The starting design is a nanobody against a PTS EIIA type-4 domain-containing protein from Lentilactobacillus. It lies across a largely helical surface, making contact through all three CDR loops and part of its framework.

Target sequence: MISIIVGTHGNFGVELVKSAEMIFGKQDQVTSVAMAGSDSLDVVKEKFTTAINQYSNENQVLLLTDLFGGTPFNVCAQIVATDSKRFELVAGVNLGMVLESFTSLNMDVHELADHLVSSGQQAIRKFEMPKDEEDDLI

Starting nanobody: QVQLQESGGGLVQAGGSLRLSCAASGNVDSSTFRGWYRQAPGKEREFVAGIVKDRTQYADSVKGRFTISRDNAKNTVYLQMNSLKPEDTAVYYCAAVLFSEWTLYWGQGTQVTVSS

Folding the sequences together gives this model.
């Protein structure tokens, strides 16, 4: 069983989870951590530790962050270093990654992370005028 | 390229039951998220129930009364609605999210009316 923590600068992760739940419904195994502009690194670390401690030690935890190398990311990297079998970290979170993670909570956390890197990139699509779709709509 | 068609809506007295069906054509399988949503007049469309793989999820307002299920051989998802209340009156839409395409597909909706 995997638990998910979305940790970001500001409320971005809070709103990502809310948007995903508009589509998939409320998820008990998902929480968010918001870094306020005034938060020290120690405060951010405490926020993640508190969120992790809400879950059973037997659950793996997927940590999803915004900017690679930002404070939420760096704190999460330290957490992964404490127990790399239980924790995994992916930066660059988007709505597609959050949505798909809800469908795969029974995977191994490291396999899920690899999958989300690939599928998160695939969720980014440039609009193109569909020639076949226009013809089909006639 | 997925088309969804709802059926099974209608008029029912409070306390009654209905079973909605959502048949899908096209490239769907058990990894496809399938859901039911409803929109009452003057309100926003809201999540009712969803299914993907072996996991189901329900809105708090329908837990214990509604059951979502799937028949993979028929590419059809069902919503069994029991103990219906007038506040369940809405147009019910089914939807599919295909992660291979990152696309949300909608059905056209089916009316459910629960009379007191």
């Amino acid at each position: 069983m995997i638990s998910i923590i979305v940790g970001t600068h500001g409320n971005f992760g809070v709103e990502l989870v809310k948007s995903a739940e508009m589509i998939f419904g409320k998820q008990d195994q998902v929480t968010s951590v918001a870094m306020a502009g005034s938060d020290s690194l120690d405060v951010v670390k405490e926020k993640f530790t508190t969120a992790i401690n809400q879950y059973s030690n037997e659950n793996q935890v997927l940590l999803l962050t915004d900017l690679f190398g930002g404070t939420p990311f760096n704190v999460c990297a330290q957490i992964v270093a404490t127990d790399s079998k239980r924790f995994e970290l992916v930066a660059g979170v988007n709505l597609g990654m959050v949505l798909e993670s809800f469908t795969s909570l029974n995977m191994d956390v490291h396999e899920l992370a690899d999958h989300l890197v690939s599928s998160g990139q695939q969720a980014i699509r440039k609009f193109e005028m569909p020639k076949d779709e226009e013809d089909d709509l006639i | 390229q997925v088309q969804l068609q709802e059926s099974g809506g209608g008029l029912v007295q409070a306390g009654g039951s209905l079973r909605l069906s959502c048949a899908a054509s096209g490239n769907v399988d058990s990894s496809t998220f399938r859901g039911w949503y409803r929109q009452a007049p003057g309100k926003e469309r809201e999540f009712v129930a969803g299914i993907v793989k072996d996991r189901t999820q329900y809105a708090d307002s329908v837990k214990g009364r509604f059951t979502i299920s799937r028949d993979n051989a028929k590419n059809t998802v069902y919503l069994q609605m029991n103990s219906l209340k007038p506040e369940d009156t809405a147009v019910y839409y089914c939807a599919a999210v295909l992660f291979s395409e990152w696309t949300l597909y909608w059905g056209q909706g089916t009316q459910v009316t629960v009379s007191s």

Residues are numbered sequentially along each chain, not by an antibody scheme. All structures and binding outcomes here are computed; none is measured.

The binder's Phe33, Tyr37 and Phe47 cover the target's Ile23 to Gly25. In CDR2, Lys53 hydrogen-bonds to target Ser104, and Arg55 to target Gln27 and the Phe102 backbone. In CDR3, Phe99 rests on target Phe24, Leu99, Glu100 and Thr103, Trp102 lies against target Gly96, Glu100 and Ala123, and Glu101 and Thr103 hydrogen-bond to target Arg125.

The first candidate changes Lys53 to Thr and Trp102 to Lys, and is predicted to bind far more weakly. No reliable placement on the target emerges. Shortening the partner of target Ser104 could hurt, as could replacing a broad ring with a charge, but the effects cannot be separated.

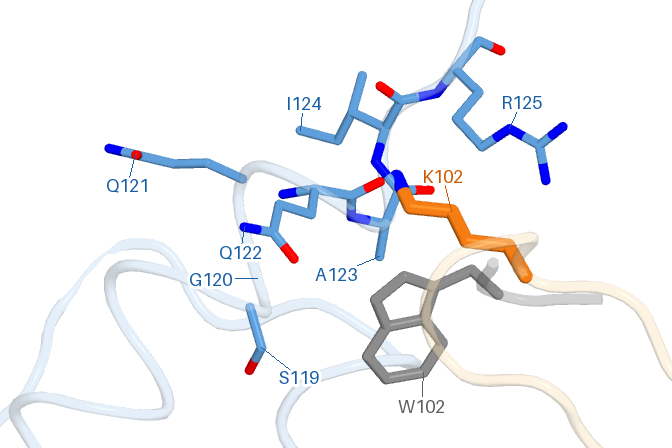
Trp102 to Lys, laid onto the earlier pose near target Ser119 to Arg125, with the old side chain gray, the new one orange and target residues blue. The close-ups each come from a single predicted structure, whose polar contacts are dashed; the text goes by what most predictions agree on, which may be fewer bonds.

Changing Gln57 to Tyr in CDR2 is expected to reduce affinity. The glutamine only grazes target Phe24, Lys26 and Gln27. With tyrosine, the binder's position is too uncertain for contacts to explain the loss.

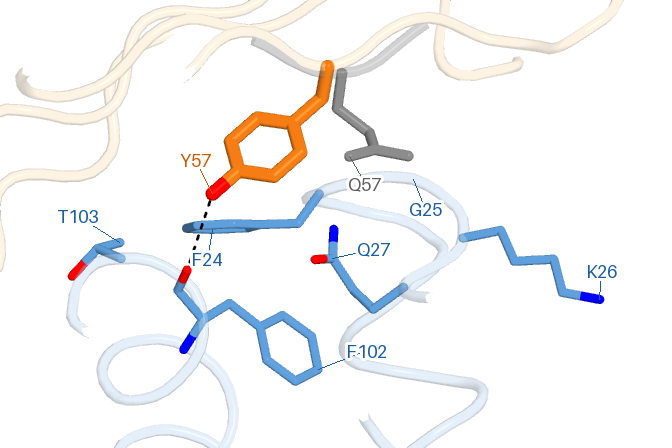
Gln57 to Tyr, with target Phe24 to Gln27, Phe102 and Thr103.

With Phe99 to Gln, predicted affinity is about unchanged. The ring's packing gives way to light contact with target Glu100 and Thr103, and Lys53 loses its bond to target Ser104. The contacts do not explain why this costs so little.

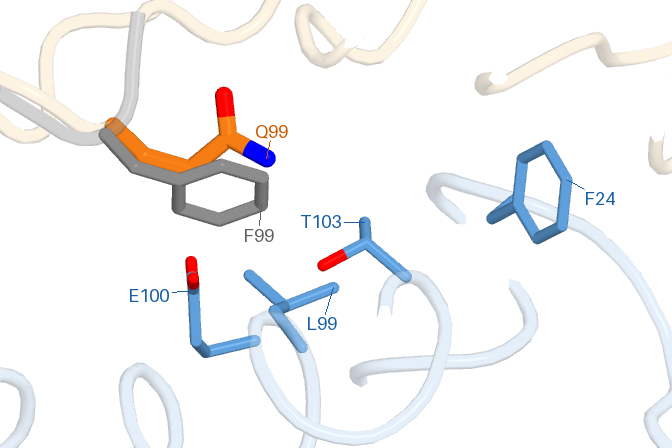
Phe99 to Gln, with target Phe24, Leu99, Glu100 and Thr103.

The next candidate, Gln57 to Asn, is predicted to bind more tightly. Glancing contact becomes hydrogen bonding to the backbone of target Phe24 and Lys26. Asparagine offers the same amide on a shorter, less flexible side chain, which probably positions it better. This becomes the best design so far.

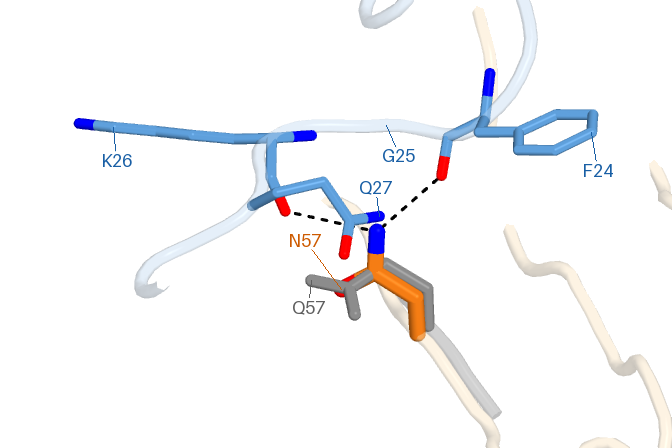
Gln57 to Asn, with target Phe24 to Gln27.

Leu104 to Met, in CDR3, comes out level in the prediction. Methionine reaches target Ile23, where leucine has no consistent contact, and Trp102 gains a backbone hydrogen bond to target Arg125. Added contacts need not bring a net gain, and the leucine stays.

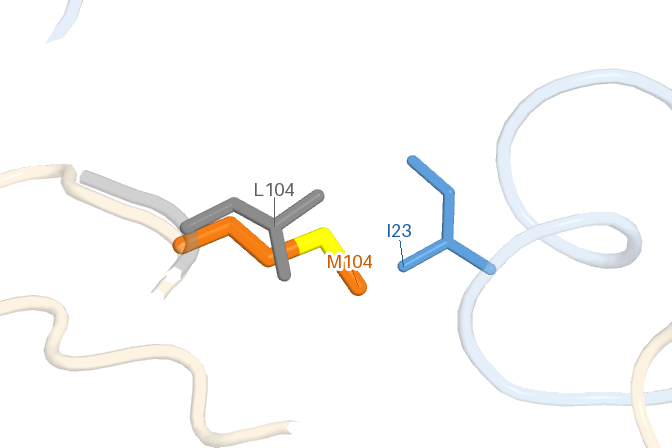
Leu104 to Met, with target Ile23.

Combining Phe33 to Trp in CDR1 with Asn57 to Tyr yields a candidate that underperforms in silico. Tryptophan meets target Phe24 much as phenylalanine does. Tyrosine trades asparagine's bonds for one to the backbone of target Phe102, while Arg55 loses its bonds to that backbone and to Gln27. The long ring may displace the arginine, though the tryptophan could also contribute.

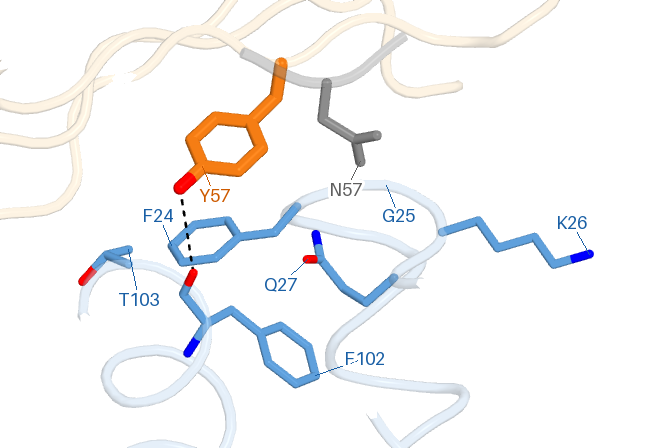
Asn57 to Tyr, with target Phe24 to Gln27, Phe102 and Thr103.

When Phe99 is changed to Gly, predicted affinity decreases. Nothing replaces the ring's contacts with target Phe24, Leu99, Glu100 and Thr103. Since glutamine is tolerated here, the cost may come from removing the side chain altogether or from a more flexible loop.

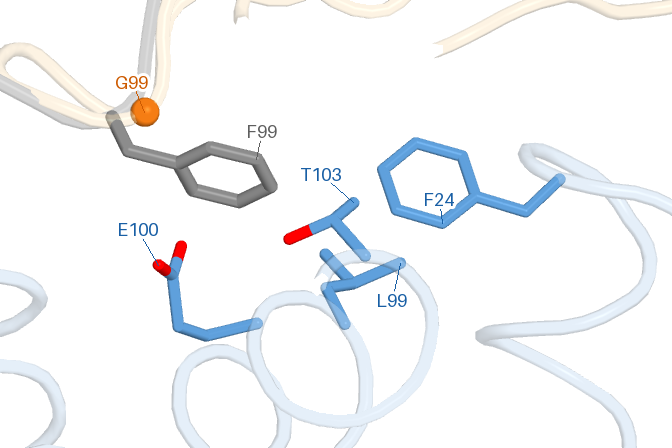
Phe99 to Gly, with target Phe24, Leu99, Glu100 and Thr103.

Two CDR3 changes, Val97 to Phe and Trp102 to Met, are together expected to enhance affinity greatly. Valine touches target Phe24, whereas phenylalanine also reaches target Leu99. Methionine keeps the contacts that tryptophan by now makes with target Gly96, Glu100, Ser119 and Ala123, but gives up Gln122 and a hydrogen bond to the Ser119 backbone. The binder's Leu104 also settles against target Ile23. Better nonpolar packing is a plausible reason, although neither change can be credited alone. Both are carried forward.

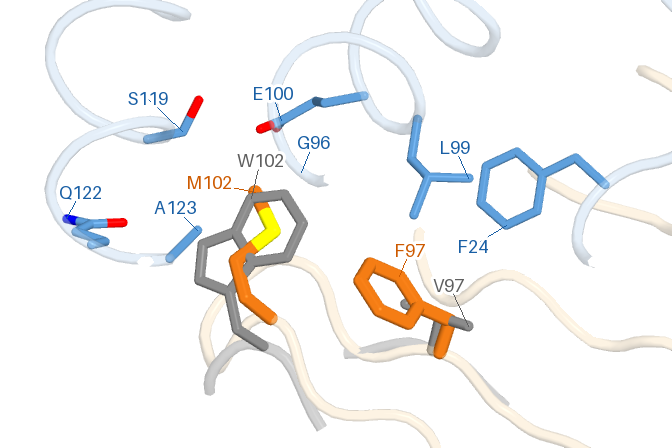
Trp102 to Met and Val97 to Phe, with target Phe24, Gly96, Leu99, Glu100, Ser119 and Ala123.

Phe99 to Leu comes out behind the best design so far in the prediction. Leucine keeps contact with target Leu99 and Glu100 but not Phe24 or Thr103. Met102 gains target Leu99 while losing Glu100 and Ser119, and the binder's Thr103 no longer bonds to target Arg125. The branched side chain seems to unsettle the loop, so hydrophobicity alone is apparently not enough.

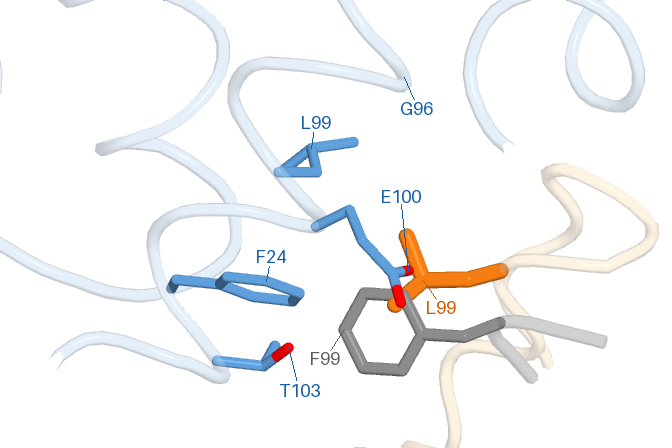
Phe99 to Leu, with target Phe24, Gly96, Leu99, Glu100 and Thr103.

A candidate carrying Phe33 to Tyr and Asn57 to Lys is predicted to bind more weakly. Tyrosine stays against target Phe24 and adds a hydrogen bond to the Ile23 backbone. Lysine merely brushes target Phe24 and Lys26 to Asp28. Losing asparagine's backbone bonds may outweigh the new one, though the changes are not tested separately.

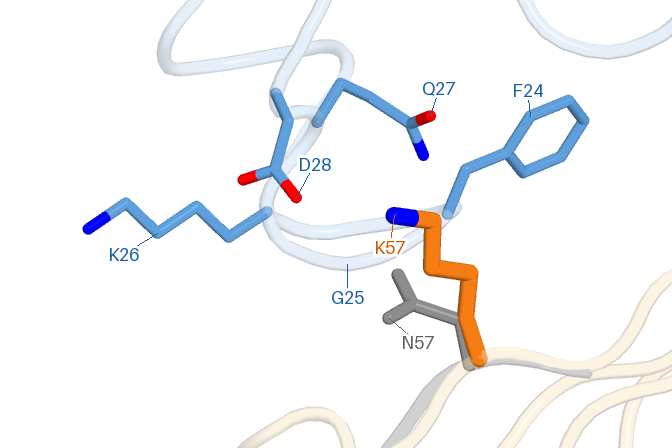
Asn57 to Lys, with target Phe24 to Asp28.

Predicted affinity decreases sharply with Phe99 to Lys. Lysine forms a salt bridge with target Glu100 but leaves Phe24, Leu99 and Thr103, and Met102 loses contact with target Glu100 and Ser119. The ion pair probably cannot repay the disturbed packing and the cost of drawing a charge out of water.

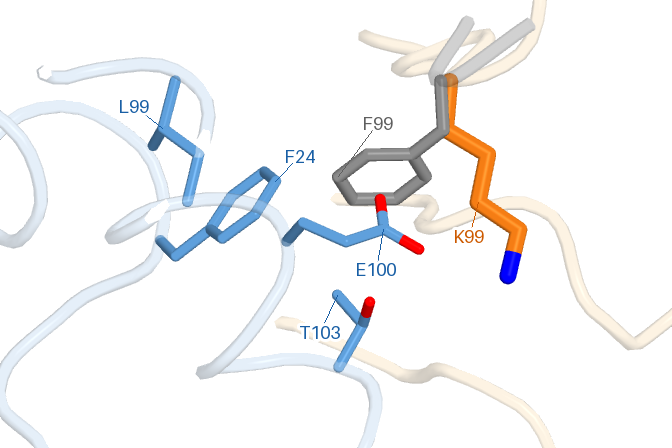
Phe99 to Lys, with target Phe24, Leu99, Glu100 and Thr103.

Phe33 to Leu outperforms the best design so far in silico and is kept. The ring contacts only target Phe24, while the smaller leucine also meets Ile23 and Leu99. Val52 and Asn57 now touch target Phe24, and Lys53 regains its bond to target Ser104. In exchange, Phe97 and Phe99 lose target Phe24, and Leu104 loses target Ile23. Less bulk may let CDR2 sit closer.

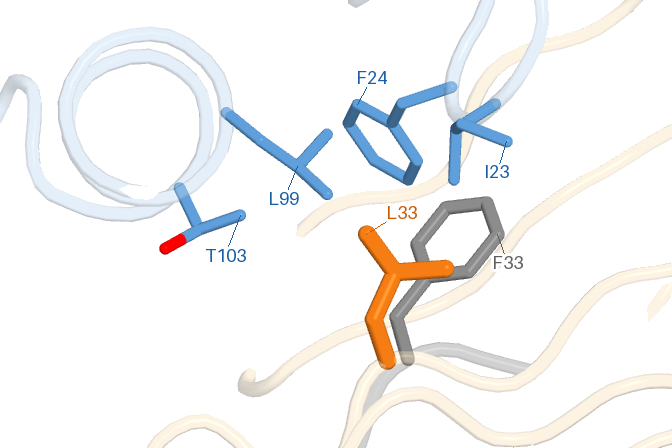
Phe33 to Leu, with target Ile23, Phe24, Leu99 and Thr103.

Changing Val52 to His and Arg55 to Phe, both in CDR2, is expected to reduce affinity. Histidine retains valine's contacts with target Phe24 and Thr103 and adds a hydrogen bond to the latter. Phenylalanine lies against target Thr103 and Asn106 but cannot replace arginine's bonds to Gln27 and the Phe102 backbone. Lys53 also loses target Ser104, and Phe99 loses target Thr103. The weakened polar network is a likely cause, with either change possibly responsible.

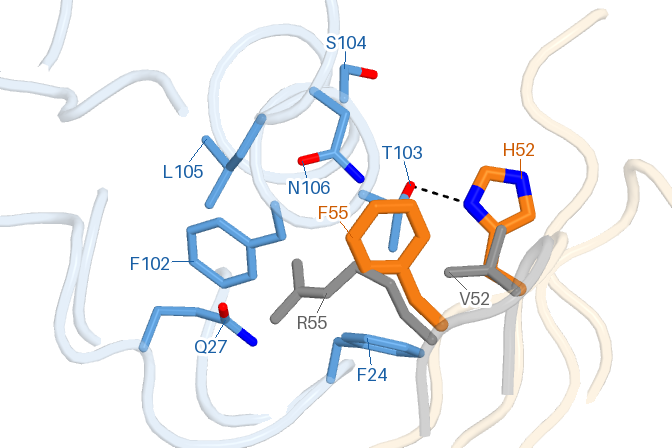
Arg55 to Phe and Val52 to His, with target Phe24, Gln27 and Phe102 to Asn106.

Gly50 to Ser, also in CDR2, leaves predicted affinity much the same and is not kept. Glycine scarcely reaches target Phe24, whereas serine hydrogen-bonds to its backbone. However, Leu33 loses target Ile23 and Leu99, and Lys53 loses target Ser104, so gains and losses may cancel.

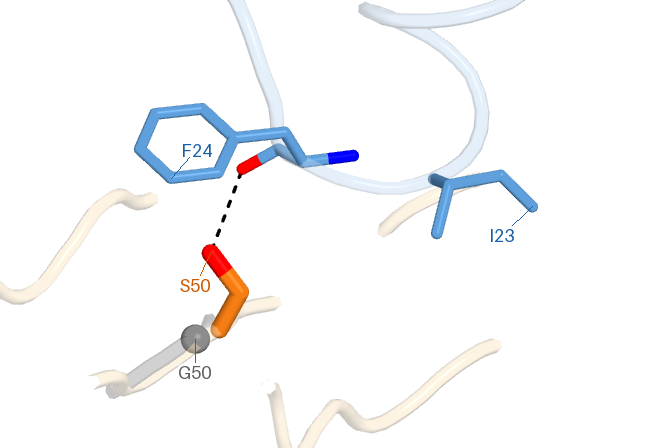
Gly50 to Ser, with target Ile23 and Phe24.

With Arg55 to Val and Asn57 to Asp, the candidate comes out far behind in the prediction, and no dependable binding arrangement is found. Valine cannot make arginine's bonds to target Gln27 and Phe102. Aspartate matches asparagine in size but cannot donate hydrogen bonds to backbone carbonyls, such as those of target Phe24 and Lys26. Either loss could account for the result.

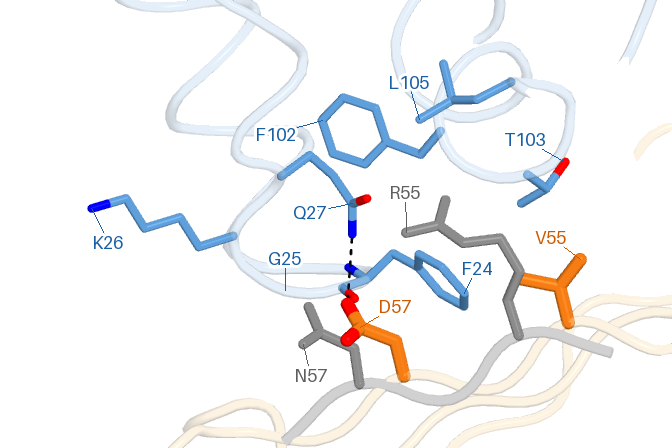
Asn57 to Asp and Arg55 to Val, with target Phe24 to Gln27, Phe102, Thr103 and Leu105.

The best design overall carries Phe33 to Leu, Gln57 to Asn, Val97 to Phe and Trp102 to Met. It is predicted to bind far more tightly than the starting design, and its interface is modelled with confidence.

Final nanobody: QVQLQESGGGLVQAGGSLRLSCAASGNVDSSTLRGWYRQAPGKEREFVAGIVKDRTNYADSVKGRFTISRDNAKNTVYLQMNSLKPEDTAVYYCAAFLFSEMTLYWGQGTQVTVSS

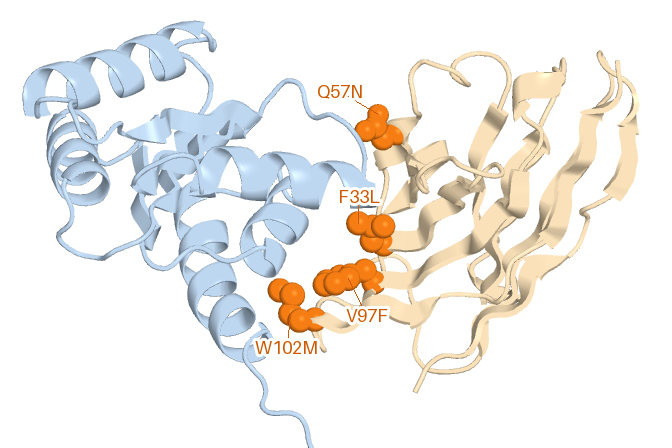
The final complex, with the target pale blue, the binder pale orange and side chains that differ from the start as orange spheres.

The predictions favor well-fitted nonpolar side chains over the target's Ile23, Phe24 and Leu99. On the binder, this means a compact leucine at 33 alongside the unvaried Tyr37 and Phe47. It also means the pairing of Phe97 with Met102, which extends the packing to target Gly96, Ser119 and Ala123. Binder position 99 is well served by phenylalanine: glutamine is tolerated in the starting design, but glycine, leucine and especially lysine lower predicted affinity.

Around this patch, the predictions favor hydrogen bonds. Binder position 57 does best with a short, neutral amide facing the backbone of target Phe24 and Lys26. The best design also keeps Arg55 against target Gln27 and Phe102, Lys53 against target Ser104, and Glu101 and Thr103 against target Arg125. The predictions discourage tyrosine at 57 and, on the weaker evidence of paired changes, a charge at 57 or 102, a larger ring at 33 or a nonpolar residue at 55. Nor do they reward a new hydrogen bond or salt bridge that comes at the expense of the surrounding fit.